# Designing a nanobody against a Kribbella deserti PqqD family protein

The target is a PqqD family protein from Kribbella deserti: MADTATAAYSLPRYVYASITADGAMLLDTRRKGTWFTVNPTGAHLLRLLLAGATLDQAVTALAAFYGTDRTTIGIDMAHLATDLTLHGLLQQPAQVSGK

The starting nanobody, numbered sequentially along its chain: QVQLQESGGGLVQAGGSLRLSCATSTHEFSRMTVAWFRQAPGKEREFVAVLSITGVSPDYANSVKNRFTISRDNAKNTVYLQMNSLKPEDTAVYYCAASKQIGLPRRLDEYANWGQGTQVTVSS

Every structure and outcome here is a computer prediction, and none is a laboratory measurement.

## CDR2 and CDR3 against the target's helix and strand

Binder Ser57 grazes target His79, and binder Gln101 makes a backbone hydrogen bond to target Thr37. Is Ser57Gln/Gln101Thr an upgrade over the starting design, our template?

No, it is predicted to be a large downgrade. The candidate has no reliable pose, so contacts cannot explain the loss.

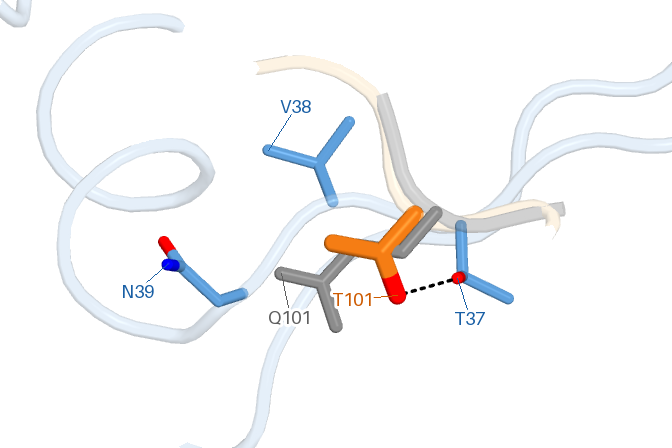
Gln101Thr, with the old side chain gray, the new one orange, and target Thr37, Val38 and Asn39 blue. Here and below, any dashes link polar atoms that lie close in one sampled model; the text counts only contacts that most of the models share.

Binder Thr54 hydrogen-bonds to target Asp83 and rests against it and Leu86. True or false: Thr54Ser would cost some binding.

False; predicted binding improves, and this becomes the template. Serine keeps the hydrogen bond with less packing, suggesting that the hydroxyl matters more than threonine's methyl group.

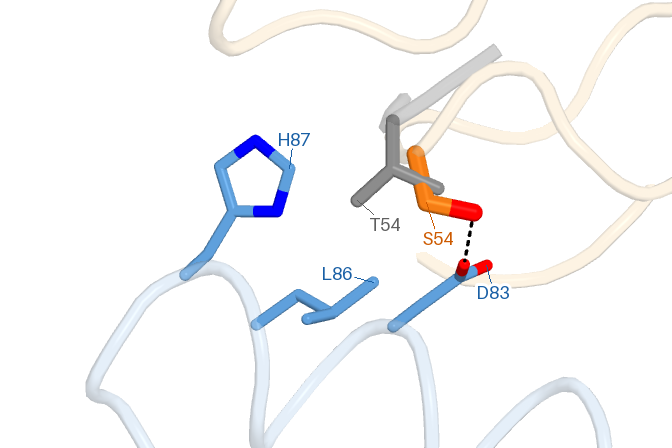
Thr54Ser beside target Asp83, Leu86 and His87.

Binder Ser54 bonds to target Asp83, while binder Ile102 nestles among target Phe36, Leu80 and Leu84 and pairs backbones with Thr37. Is Ser54Gly/Ile102Phe affinity-enhancing, affinity-reducing or affinity-neutral?

Strongly affinity-reducing, in the prediction. Phe102 trades target Leu80 for Asp83, His87 and Leu89, while Gly54 loses the bond to Asp83. The missing hydroxyl may contribute, though the two replacements arrive together.

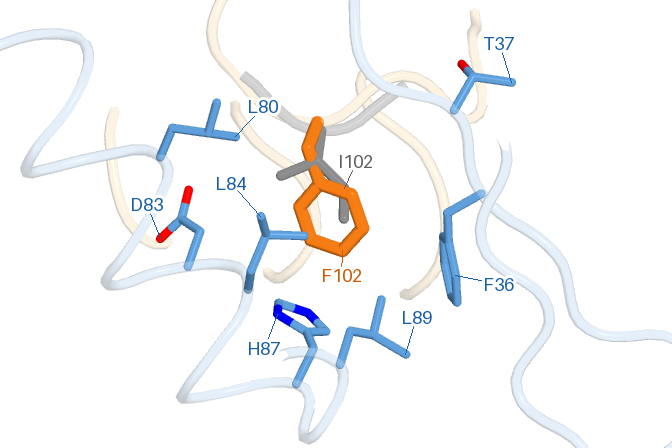
Ile102Phe among target Phe36, Leu80, Leu84, His87 and Leu89.

Binder Lys100 leans on target Trp35 and, like Ile102, pairs backbones with target Thr37. Would the nanobody bind better or worse after Lys100Met/Ile102Phe?

Worse, by prediction. Met100 lies against target Phe36 instead of Trp35, and Phe102 repeats its previous contacts. Both backbone pairings survive, so side-chain fit is the likelier problem.

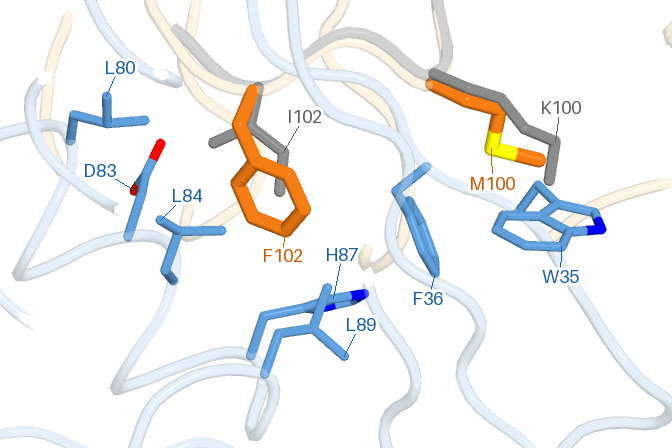
Lys100Met/Ile102Phe with target Trp35, Phe36, Leu84 and His87.

## CDR1 and CDR2 near target Arg31 and His79

Binder Arg31 touches target Phe36 and the target's own, equally positive, Arg31. Binder Ser57 now hydrogen-bonds to target His79. Is Arg31Trp/Ser57Tyr an upgrade?

Yes, a predicted upgrade, and both replacements enter the template. Trp31 covers target Arg31, Phe36 and His87, while Tyr57 lies along target His79, Thr82 and Asp83. Broader packing probably helps, but neither ring can claim the credit alone.

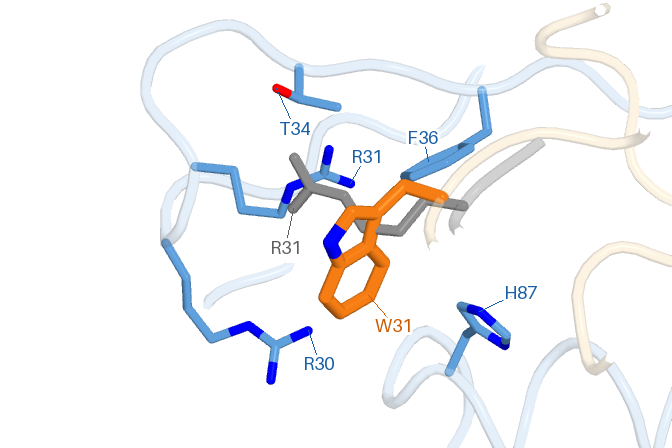
Binder Arg31Trp near target Arg31, Phe36 and His87.

True or false: Trp31Lys, removing the ring that covers target Arg31, Phe36 and His87, would weaken binding.

False; computed binding is about the same, and the template keeps Trp31. Lys31 still touches target Arg31 and His87 but loses Phe36. The contacts do not explain why restoring a like charge costs so little.

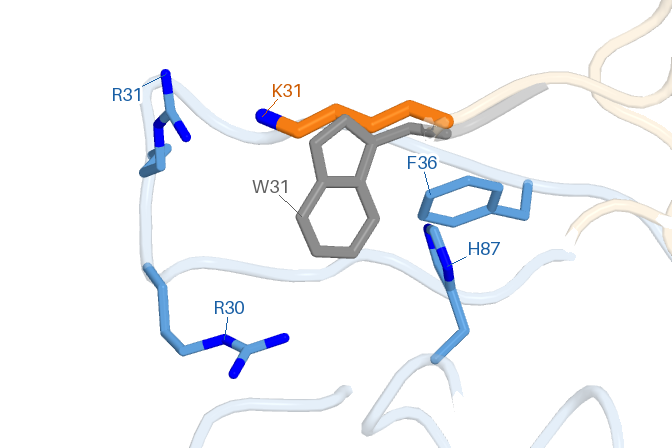
Trp31Lys near target Arg30, Arg31, Phe36 and His87.

## CDR3 along the target strand

Binder Gly103 only brushes target Leu80. Does Gly103Val enhance affinity, reduce it or leave it alone?

It sharply reduces expected affinity, leaving no dependable pose. Glycine needs little room and allows unusual backbone angles, and either property could matter here.

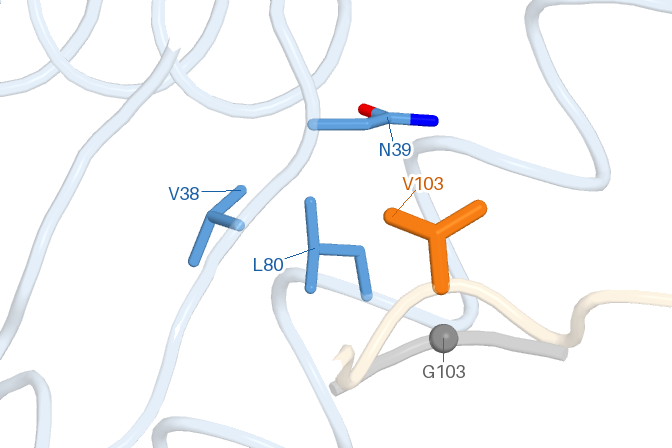
Gly103Val beside target Val38, Asn39 and Leu80.

Tyr57Trp/Gly103Asp changes that same glycine and the binder ring lying on target His79, Thr82 and Asp83. Would binding be better or worse?

Worse, as modelled, despite new hydrogen bonds from Trp57 to target Asp83 and from Asp103 to target Asn39. Binder Ser54 loses the packing it has in this template against target Asp83 and Leu86. The new bonds may not repay that disturbance or the loss of glycine.

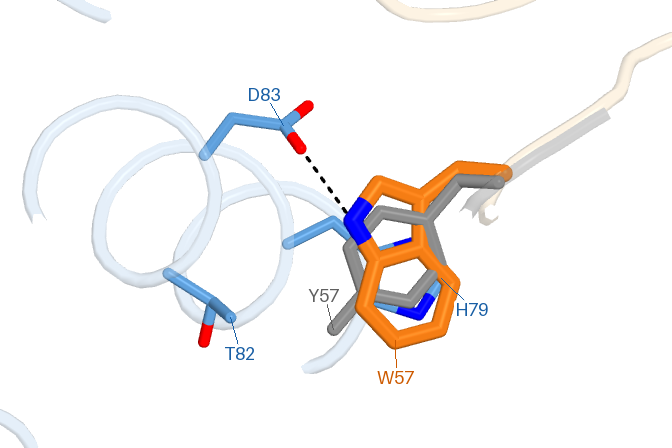
Tyr57Trp against target His79, Thr82 and Asp83.

Is Gly103Leu, putting a longer hydrophobic side chain where glycine skims target Leu80, an upgrade?

No, it is a steep predicted downgrade. As with valine, no convincing pose emerges, which suggests that this spot tolerates greasy bulk poorly.

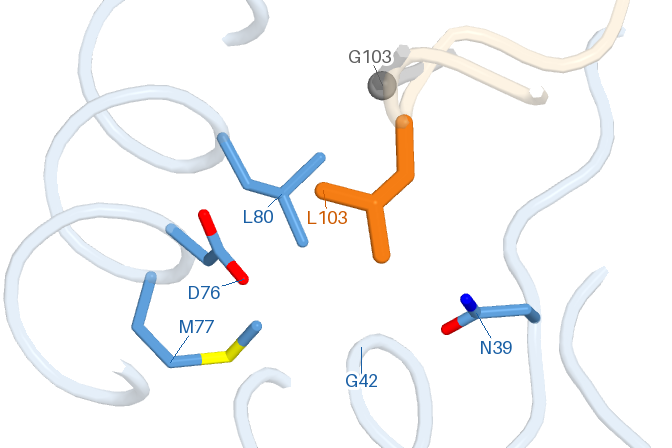
Gly103Leu near target Asn39, Asp76, Met77 and Leu80.

Binder Ser30 makes a backbone hydrogen bond to target His87, and binder Lys100 currently touches target Phe36 while pairing with Thr37. True or false: Ser30Phe/Lys100Glu would cost binding.

True, much predicted binding is lost. Both backbone bonds persist, but Phe30 adds no contact and Glu100 leaves target Phe36. Glutamate may be a poor substitute for lysine's long hydrocarbon stem, though its effect is not isolated.

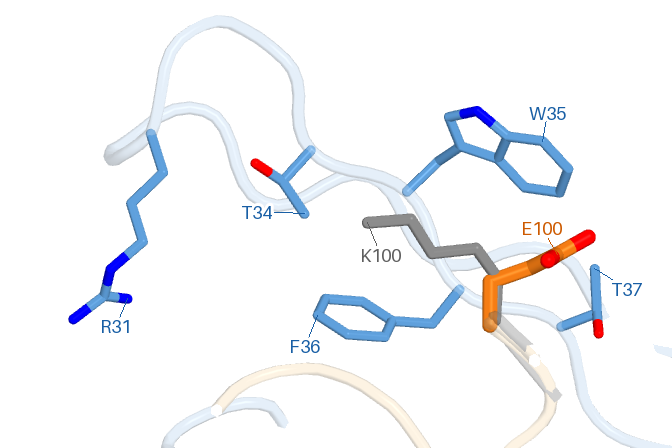
Lys100Glu beside target Trp35, Phe36 and Thr37.

## Around target Phe36 and His87

Binder Phe29 has no lasting target contact, while Trp31 rests on target Arg31, Phe36 and His87. How would you categorise Phe29Leu/Trp31Asp: enhancing, reducing or neutral?

Strongly enhancing for predicted affinity, and both replacements join the template. Asp31 forms a salt bridge with target Arg31, hydrogen-bonds to His87 and still touches Phe36. Complementary charge is the likely reason, although Leu29, still without a steady contact, could help shape the loop.

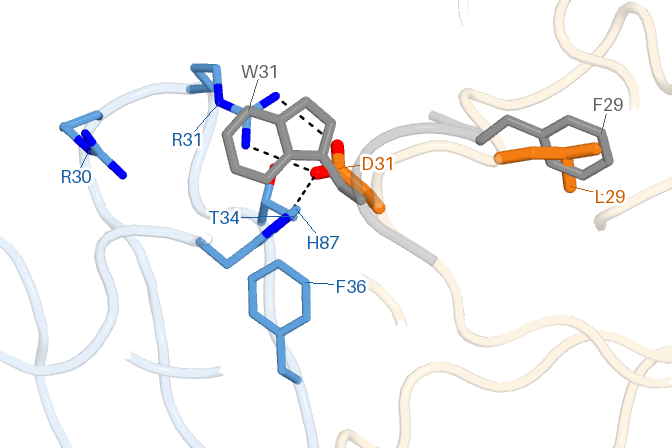
Phe29Leu/Trp31Asp with target Arg31, Phe36 and His87.

Binder Asp31 holds that salt bridge, and binder Ile53 sits against target Phe36, Asp83 and His87. Would Asp31Lys/Ile53Arg bind better or worse?

Far worse, the prediction says, with no trustworthy pose. Lysine cannot form that bridge, and arginine puts charge into a partly aromatic patch, so either could be responsible.

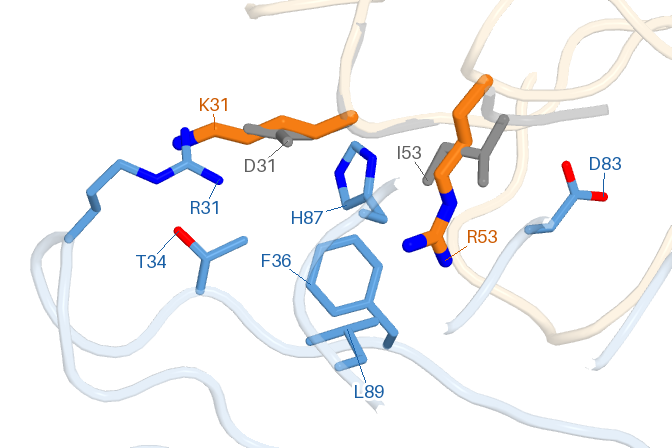
Asp31Lys/Ile53Arg laid onto the template's pose, near target Arg31, Phe36, Asp83 and His87.

Binder Ile102 still touches target Phe36, Leu80 and Leu84. Is Ile102Met an upgrade?

No, it is a predicted sideways move, and isoleucine stays. Methionine keeps the backbone pairing and exchanges target Leu80 for Val38, Asp83 and Leu89, apparently an equivalent way to fill the site.

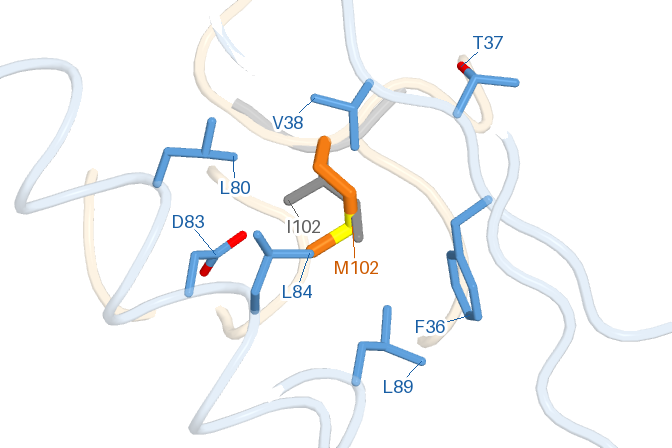
Ile102Met among target Phe36, Val38, Leu80, Leu84 and Leu89.

## Along the target helix

Binder Tyr57 spans target His79, Thr82 and Asp83, while binder Leu104 scarcely reaches His79. True or false: Tyr57Lys/Leu104Phe would give up some binding.

True, modelled binding drops. Both new side chains touch only target His79, so losing tyrosine's wider coverage is a plausible cause.

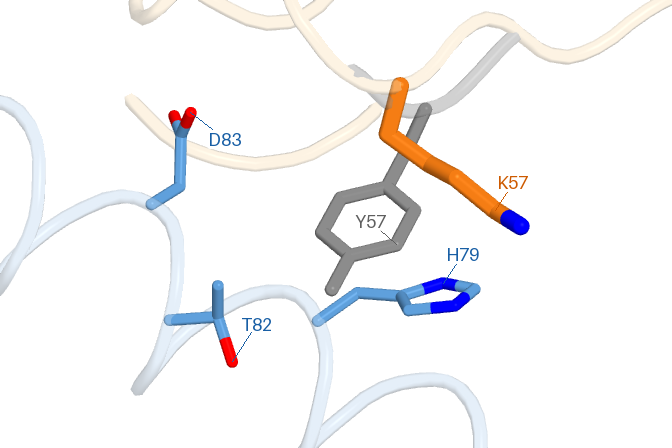
Tyr57Lys against target His79, Thr82 and Asp83.

Tyr57Leu/Leu104Phe replaces the same two helix-facing residues, this time without adding charge. Is it affinity-enhancing, reducing or neutral?

Reducing, as computed. Leu57 also reaches only target His79, again pointing to the missing ring, but both candidates carry Phe104, which may share the blame.

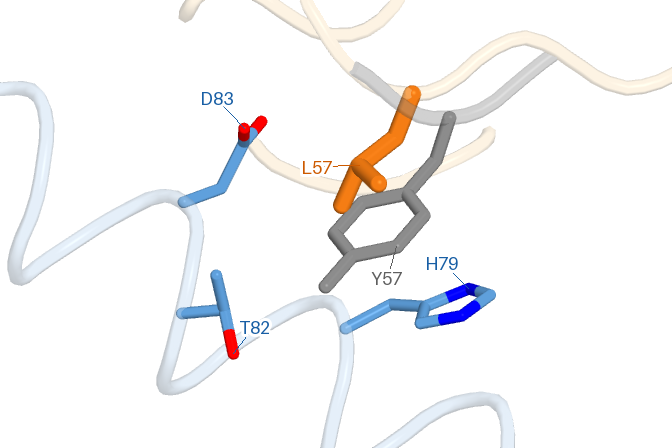
Tyr57Leu against target His79, Thr82 and Asp83.

Would the nanobody bind better or worse with Ile102Phe alone, replacing the isoleucine among target Phe36, Leu80 and Leu84?

Neither; predicted binding is similar, and the template stands. Phe102 keeps the backbone pairing and again trades target Leu80 for Asp83, His87 and Leu89. This hints that Ser54Gly and Lys100Met drove the earlier losses, although the template has changed since.

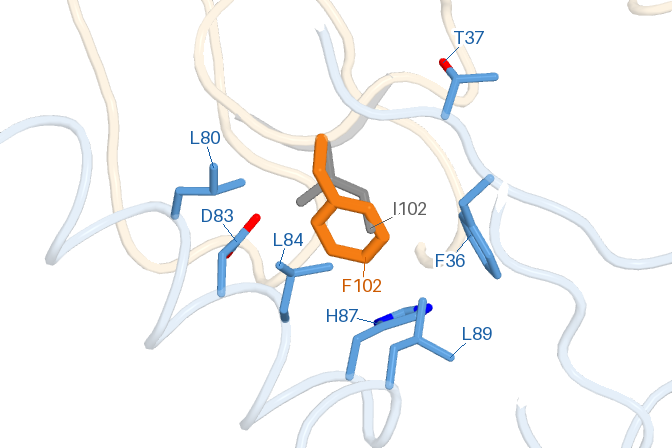
Ile102Phe with target Phe36, Thr37, Leu80, Leu84 and His87.

## The whole interface

The best design carries Phe29Leu/Arg31Asp/Thr54Ser/Ser57Tyr and is predicted to bind far better than the start, with a confidently modelled interface.

Its sequence: QVQLQESGGGLVQAGGSLRLSCATSTHELSDMTVAWFRQAPGKEREFVAVLSISGVYPDYANSVKNRFTISRDNAKNTVYLQMNSLKPEDTAVYYCAASKQIGLPRRLDEYANWGQGTQVTVSS

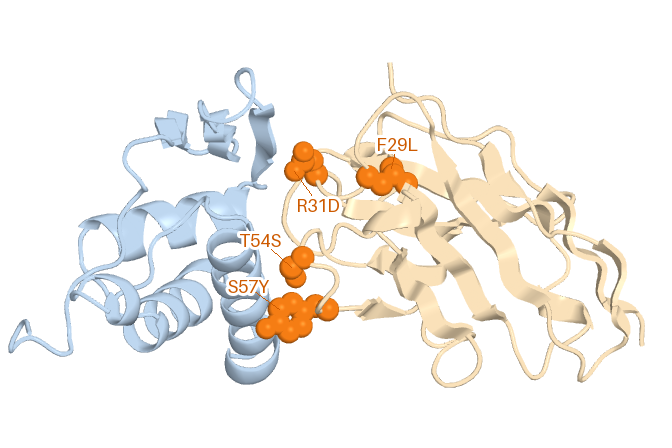
The final complex, target pale blue and binder pale orange, with side chains that differ from the start as orange spheres.

In CDR1, the predictions favor an acidic residue at binder position 31, facing target Arg31 and His87, seen here together with Leu29. In CDR2, they favor small hydroxyl side chains at 52 and 54 bonding to target Asp83, hydrophobic Ile53 against target Phe36, and Tyr57 along the helix. In CDR3, binder positions 100 and 102 pair backbones with target Thr37. Lysine suits 100, while 102 accepts hydrophobic isoleucine, methionine or phenylalanine about equally.

The predictions argue against replacing binder Gly103, especially with valine or leucine. On the weaker evidence of paired replacements, they also discourage removing the hydroxyl at 54, putting arginine at 53, or exchanging Tyr57, Lys100 or Gln101, even when the candidate gains contacts.